Changes to a nanobody modelled against the LeuA allosteric domain

The target is a Gordonia protein containing the allosteric (dimerisation) domain of 2-isopropylmalate synthase, LeuA.

Target sequence: MRSIQIHPTSLTPYGHGVRRLPTWFPPEAATMTTASFNNTYAPTGAISLDDLRIEPSAADMVRCTANVTVAARTVSLEATAAGTIGAMTSMLYDIGAGVEIMSFYQQTEGAEIITYLLCDRDGDRCWSYGRGRTGDESAVNALISGANQLAKN

Starting nanobody, numbered sequentially like the target: QVQLVESGGGLVQAGGSLRLSCAASGNIRKTYIMGWYRQTPGSQRELVATILTINGKDAGNTNYVDSVKGRFTISGDNAKNTVYLQMSSLKPEDTAVYYCNLREFPDDPGEPYNYWGQGTQVTVSS

A model of the two together, with the target as the first chain:
């Protein structure tokens, strides 16, 4: 007989309430099941990130390279920017899937970082969410989710 | 408490160029969207261009109104909390008061704070 430890997944690292979303995020999201939340705000789509590499570059820039699968075809993308989110934005624009970030929030949840975005493409908007071990990874995942949600225009 | 100081407006002939700048001072958080809105008399302010800064560094996610894409470029100097709007191929319909805006996101969930400059007039003669 193994014992099972129930881990509370709803606690915040800084104390108040069960789970706090940014005020600009839909309030109904706070009560969704995990499956419904992920399906709504982090859906899979035509674009998936297979690999992302981040290297320092001159003048405090970063050089990012990514392997991205778009509708079953893998492409190699590259951009240099002041940071990883700027580089990923440029790479998404290069494949016609660019989105703009209108609101941004990150929080720590255990060993992971969570990013919430409000995304815009040509006046169409969506909320998106991503997870990662770093702030950059979670923000990139949230951005790709936003791109996937808005690509069906 | 954040203060915004715009400069660079003025009168220019159609087809000409101007460069606006906006410097933010005070106690500014590390994550914010900064940029420019414009307004003509009798109209609401409209977004012109914005740029996102994350953790004091990351810039490059930008937003432009369609009518200025390809003609205007926003850029930032994060060390000075300053943004620039390079305006090229100016048209008479670009004539407006241009306002700097800084939209600050708190460290915990909450409403973003908005700060506005006093505005600078841009006039494009035909």
């Amino acid at each position: 007989m193994r014992s099972i430890q129930i881990h509370p997944t709803s606690l915040t690292p800084y104390g108040h309430g069960v789970r706090r979303l940014p005020t600009w995020f839909p309030p109904e999201a706070a009560t969704m099941t995990t499956a419904s939340f992920n399906n709504t705000y982090a859906p899979t789509g035509a674009i998936s990130l297979d690999d992302l590499r981040i290297e320092p570059s001159a003048a405090d820039m970063v050089r990012c390279t990514a392997n991205v699968t778009v509708a079953a075809r893998t492409v190699s993308l590259e951009a240099t920017a002041a940071g990883t989110i700027g580089a990923m934005t440029s790479m998404l624009y290069d494949i016609g899937a660019g989105v703009e970030i209108m609101s941004f929030y990150q929080q720590t949840e255990g060993a992971e970082i969570i990013t919430y975005l409000l995304c815009d493409r040509d006046g169409d908007r969506c909320w998106s969410y991503g997870r990662g071990r770093t702030g950059d990874e979670s923000a990139v995942n949230a951005l790709i989710s936003g791109a996937n949600q808005l690509a069906k225009n | 408490q954040v203060q915004l100081v715009e400069s660079g407006g003025g009168l220019v002939q159609a087809g000409g160029s101007l460069r606006l700048s906006c410097a933010a001072s005070g106690n500014i958080r590390k994550t914010y969207i900064m940029g420019w809105y414009r307004q003509t008399p009798g109209s609401q302010r409209e977004l012109v261009a914005t740029i996102l800064t994350i953790n004091g560094k990351d810039a490059g996610n930008t937003n432009y109104v369609d009518s200025v894409k390809g003609r205007f470029t926003i850029s930032g100097d994060n060390a000075k909390n300053t943004v620039y709007l390079q305006m090229s191929s100016l048209k008479p319909e670009d004539t407006a008061v241009y306002y700097c805006n800084l939209r600050e996101f708190p460290d915990d969930p909450g409403e973003p704070y908005n700060y506005w400059g006093q505005g600078t007039q841009v006039t494009v003669s035909s």

All structures and effects on binding described here are computed predictions, not laboratory measurements.

1. Arg103Ser, in CDR3 of the starting nanobody, is predicted to be very harmful. The arginine makes only light contact with Met102 and Ser103 on a target strand, yet the mutant cannot be placed on the target with confidence. Serine may be too short to reach the strand or to support CDR3. The starting sequence remains the working design.

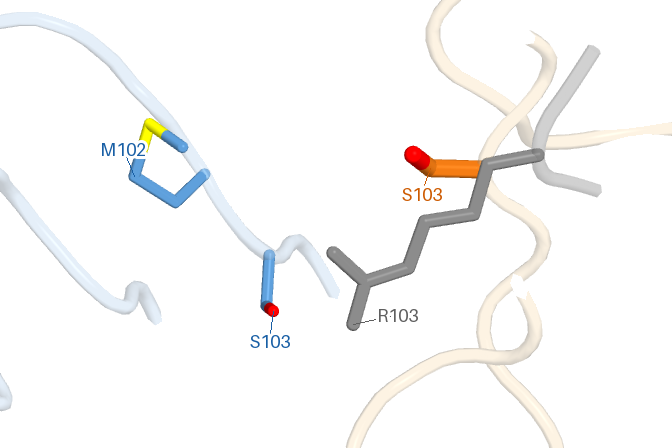
Arg103Ser near target Met102 and Ser103, with the old side chain gray, the new one orange and target residues blue. The close-ups each come from a single predicted structure, whose polar contacts are dashed; a bond that most other predictions lack is treated as absent in the text.

2. Pro109Gly, also in CDR3, is predicted to be helpful. Proline rests against target Arg20, Leu21 and Tyr105, whereas glycine forms a backbone-to-backbone hydrogen bond with target Thr23. Glycine's flexibility and free amide group plausibly let CDR3 fit this target loop. In CDR2, Asp58 gains contact with target Ala82, and Ala59 gains a backbone hydrogen bond with target Gly86. This mutant becomes the working design.

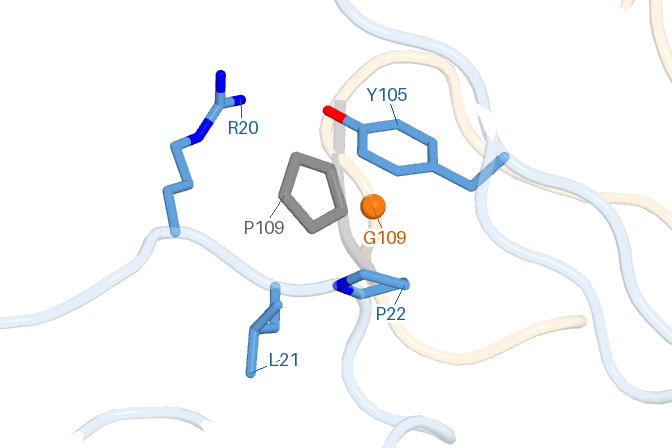
Pro109Gly beside target Arg20, Leu21, Pro22 and Tyr105.

3. The CDR3 change Pro112Trp is predicted to be severely harmful. Tryptophan keeps proline's contact with target Trp24 and hydrogen-bonds to target Thr23, but the nanobody shifts. Its Glu111 loses a hydrogen bond to Thr23, while its Phe105 meets target Phe104. The compact, rigid proline probably holds the loop in a way that a bulky ring cannot, and it is retained.

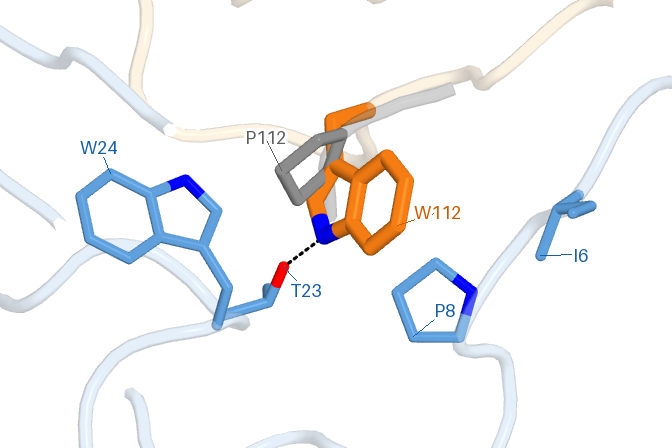
Pro112Trp near target Thr23 and Trp24, with the old nanobody laid onto the new pose.

4. Together, Ile54Leu in CDR2 and Phe105Leu in CDR3 are predicted to be very harmful. Position 54 still lies against target Phe104. Position 105 moves from target Ser103 to Phe104, and the nanobody's Thr31 loses contact with that ring. Side-chain shape may matter here as well as hydrophobicity, though neither change can be blamed alone. Both are dropped.

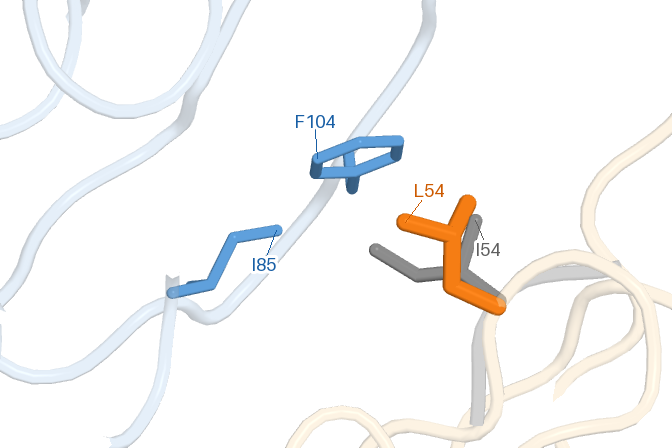
Ile54Leu beside target Ile85 and Phe104.

5. A strongly harmful effect is predicted for Phe105His with Asp107Trp, both in CDR3. In the working design, Phe105 sits against target Ser103 and Asp107 grazes target Tyr105; the mutant has no reliable placement. A more polar ring at 105 or added bulk at 107 could be responsible, and neither is kept.

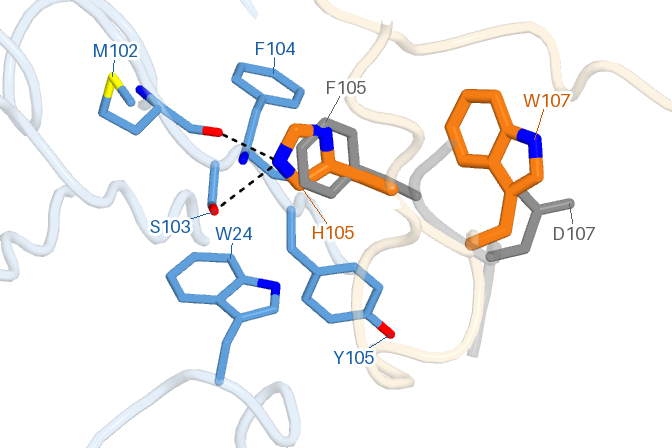
Phe105His and Asp107Trp near target Trp24, Met102, Ser103, Phe104 and Tyr105.

6. Asp108Ala, in CDR3, is predicted to be very harmful. Both residues only brush target Tyr105, so the contacts do not explain the result. A short polar side chain may help shape the loop, and aspartate stays.

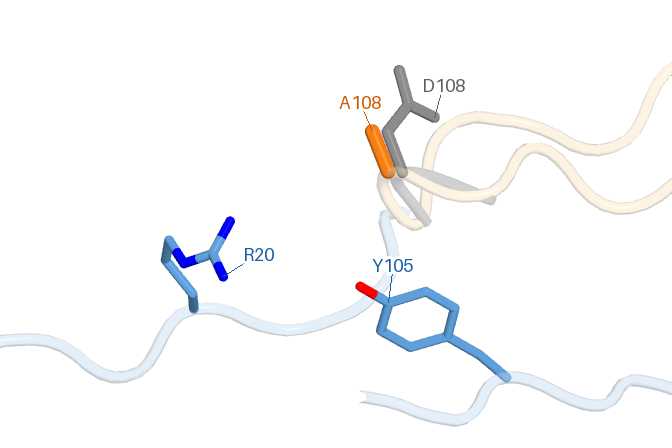
Asp108Ala near target Arg20 and Tyr105.

7. The CDR3 pair Phe105Arg and Glu111Tyr is predicted to be highly harmful. Phe105 normally contacts target Ser103, and Glu111 hydrogen-bonds to target Thr23 through both backbone and side chain. With a charge replacing the ring and a ring replacing the carboxylate, the complex cannot be modelled confidently. Either loss could account for this, and the pair is discarded.

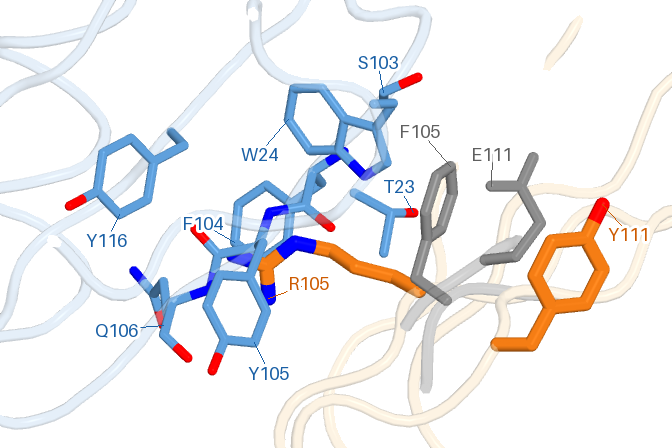
Glu111Tyr and Phe105Arg near target Thr23, Trp24, Ser103, Phe104 and Tyr105, with the mutant laid onto the earlier design's pose.

8. Combining Phe105Tyr with Gly109Trp is predicted to be very harmful. No dependable pose emerges to preserve Phe105's contact with target Ser103 or Gly109's backbone bond to target Thr23. Tryptophan may crowd a turn that suits glycine, but the added hydroxyl at 105 cannot be ruled out. The working design is unchanged.

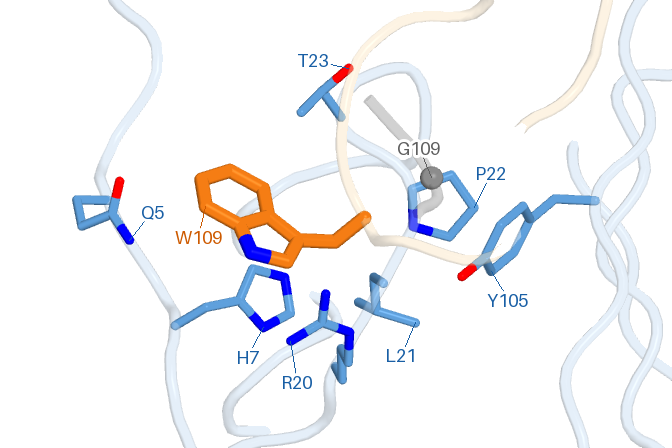
Gly109Trp near target Arg20, Leu21, Pro22, Thr23 and Tyr105.

9. Thr31Asn in CDR1 and Ala59Asn in CDR2 are jointly predicted to be helpful. Asn31 keeps the contact with target Phe104. Asn59 gives up alanine's backbone bond to target Gly86 and only skims Ala82 and Gly86. Its neighbour Asp58, however, moves from target Ala82 to Gly83 and gains hydrogen bonds to the backbone of target Thr84 and Ile85. These residues begin a helix, where exposed amide groups suit a carboxylate, so the benefit may be indirect. Both changes enter the working design, their separate contributions unknown.

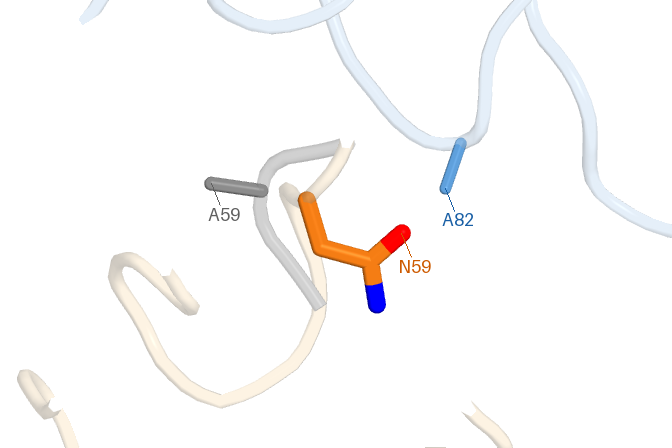
Ala59Asn beside target Ala82.

10. The prediction for Asn55Gly with Asp58Asn, both in CDR2, is harmful. Position 55 has no persistent target contact in either form. Asn58 loses aspartate's hydrogen bonds to the backbone of target Thr84, Ile85 and Gly86, and merely grazes Ala82 and Gly83. The nanobody's Asn59 gains contacts with target Ile85 and Gly86, while its Asn61 leaves target Glu100. Removing a negative charge near target Asp136 seems not to repay the lost bonds, although Gly55 may also loosen the loop. Neither change is carried forward.

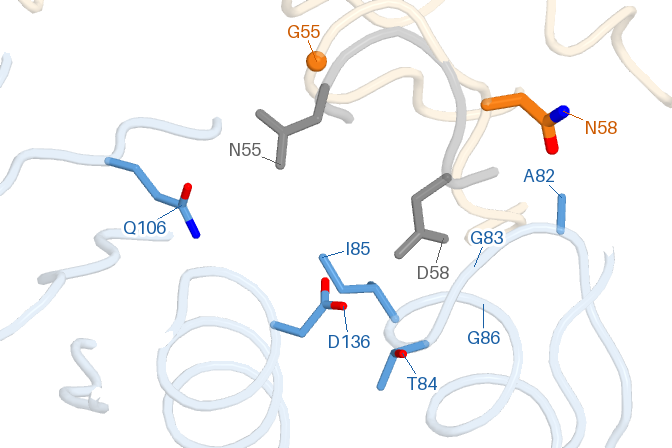
Asp58Asn and Asn55Gly, with target Ala82 through Gly86, Gln106 and Asp136.

11. Ile54Val in CDR2 with Asp108Asn in CDR3 is predicted to be helpful. Valine keeps isoleucine's branching near the backbone and its contacts with target Ile85 and Phe104. Asn108 retains aspartate's size and much of its polarity, lightly touching target Arg20 as well as Tyr105. These small differences do not reveal which change helps. The mutant becomes the working design.

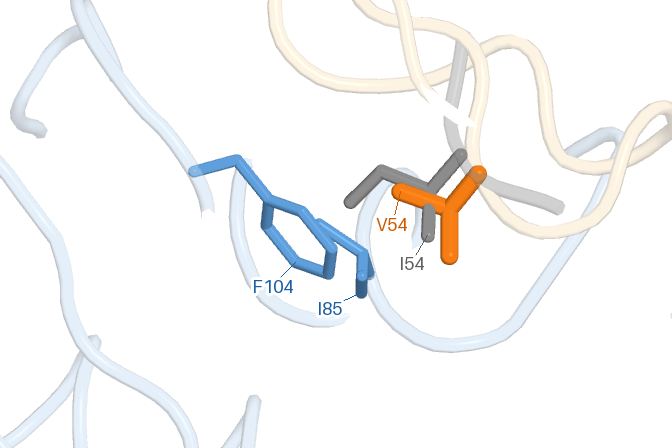
Ile54Val beside target Ile85 and Phe104.

12. Asp58Tyr with Asn108Glu is predicted to be severely harmful. Tyr58 only brushes target Ala82, forfeiting aspartate's contact with Gly83 and its bonds to the backbone of Thr84 and Ile85. Glu108 remains loosely against target Tyr105 but leaves Arg20. The lost helix bonds are a possible cause, though the pairing prevents attribution. Both changes are set aside.

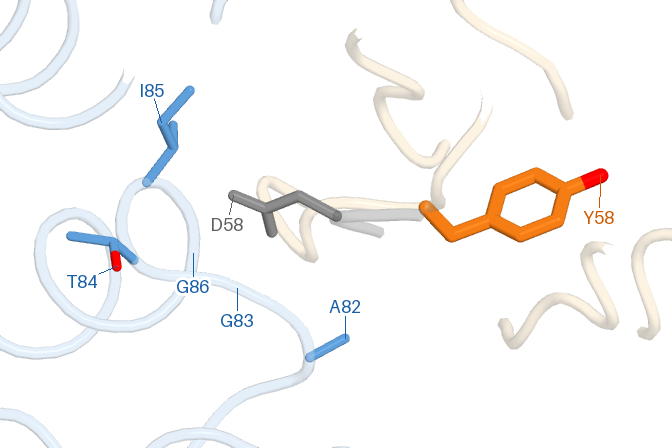
Asp58Tyr beside target Ala82 through Gly86.

13. For Leu52Phe, in CDR2, the predicted effect is very harmful. Both side chains lie against target Ile101 and Phe104, so no lost contact explains it. The larger, flat ring may fit this hydrophobic patch less well than leucine, which is retained.

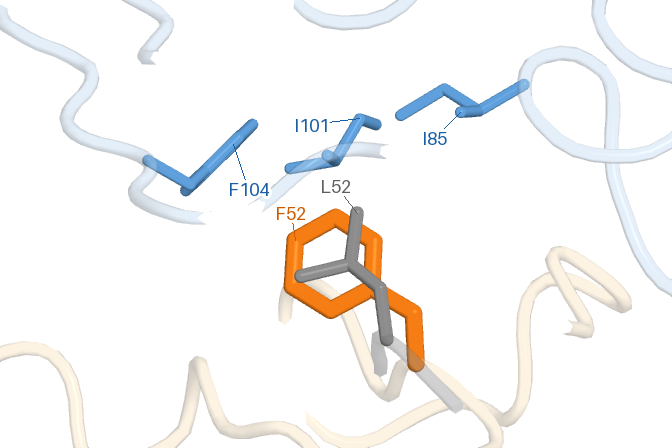
Leu52Phe among target Ile85, Ile101 and Phe104.

14. Gly110Glu, in CDR3, is predicted to be very harmful. Its faint contact with target Thr23 persists, but distant contacts rearrange. The nanobody's Leu52 trades target Ile101 for Ile85, its Val54 leaves Ile85, and its Asn61 loses a bond to the backbone of target Val99. Its Asn59 gains contact and a backbone bond with target Gly83. Glycine may permit a turn on which the wider fit depends, and it stays.

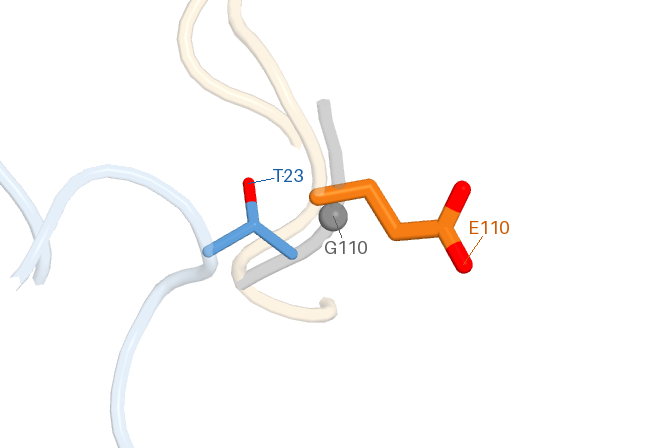
Gly110Glu beside target Thr23.

15. Asp58Thr paired with Glu111Asp is predicted to be harmful. Asp111 preserves hydrogen bonding to target Thr23 and adds a bond through its backbone. Thr58 loses the bonds to target Thr84 and Ile85 and only skirts Ala82 and Gly83, while the nanobody's Asn59 bonds to the backbone of target Ile85 and Gly86. That exchange seems the likelier cost, although it is not isolated. Neither change is adopted.

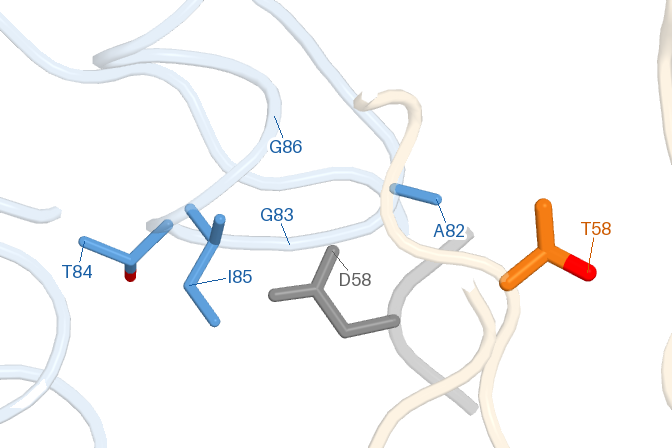
Asp58Thr beside target Ala82 through Gly86.

16. On its own, Asn108Glu is predicted to be very harmful. The light contacts with target Arg20 and Tyr105 remain and offer no explanation. Charge alone is an unlikely cause, since aspartate is tolerated here; together with the alanine result, this suggests that the loop needs a short polar side chain. This change could also account for mutant 12 without any contribution from Tyr58. Asparagine is kept.

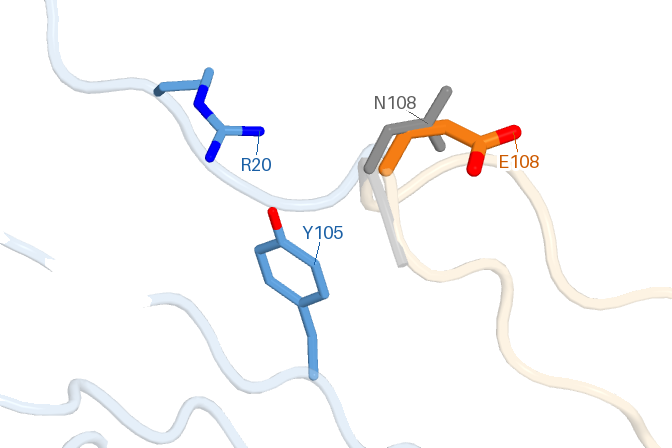
Asn108Glu near target Arg20 and Tyr105.

17. Leu52Ala in CDR2 with Asp107Thr in CDR3 is predicted to be highly harmful. Alanine loses leucine's contacts with target Ile101 and Phe104, and the nanobody shifts. Thr107 still grazes target Tyr105 but no longer Gln106. An underfilled hydrophobic patch is a plausible cause, though position 107 may contribute. Both changes are discarded.

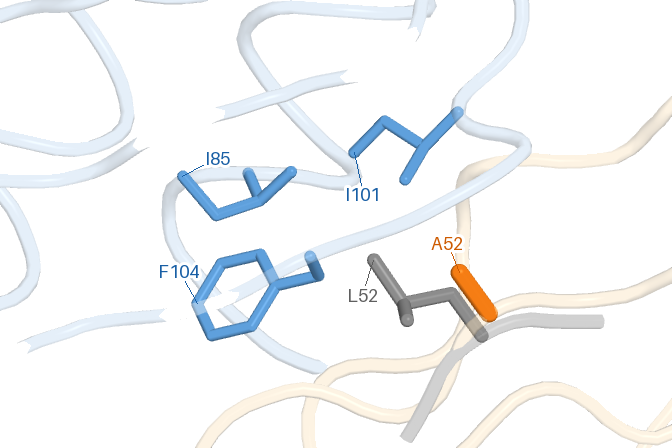
Leu52Ala near target Ile85, Ile101 and Phe104.

The best design overall is mutant 11, which carries Thr31Asn, Ile54Val, Ala59Asn, Asp108Asn and Pro109Gly. It is predicted to be far better than the starting nanobody, and its interface is modelled with confidence.

Final sequence: QVQLVESGGGLVQAGGSLRLSCAASGNIRKNYIMGWYRQTPGSQRELVATILTVNGKDNGNTNYVDSVKGRFTISGDNAKNTVYLQMSSLKPEDTAVYYCNLREFPDNGGEPYNYWGQGTQVTVSS

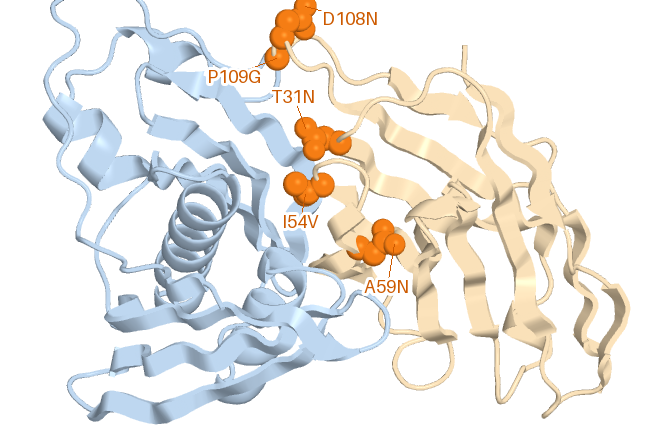
The final complex, with the target pale blue, the nanobody pale orange and side chains that differ from the start as orange spheres.

At the target's hydrophobic patch of Ile85, Ile101 and Phe104, the predictions favor medium-sized aliphatic side chains: leucine at nanobody position 52 and valine or isoleucine at 54. Asn31 also rests on target Phe104. At the start of the target helix they favor Asp58, bonded to the backbone of Thr84 and Ile85 despite the like charge of nearby target Asp136.

Along the target strand, the favored design has Arg103 hydrogen-bonding to target Met102 and Ser103, and Phe105 lying against target Ser103 and Phe104. The nanobody's Ile33 contacts target Met102, and its framework Asn61 bonds to target Thr89, Val99 and Ile101, but neither position is varied here. At the target's Thr23 and Trp24 loop, the predictions favor glycines at 109 and 110, a hydrogen-bonding acid at 111 and proline at 112, preceded by asparagine or aspartate at 108.

They disfavor an aromatic ring at 52, serine at 103, alanine or glutamate at 108, glutamate at 110 and tryptophan at 112. Replacing Asp58 or Phe105, shrinking Leu52 and enlarging Gly109 also look unfavorable, though that evidence comes only from paired changes.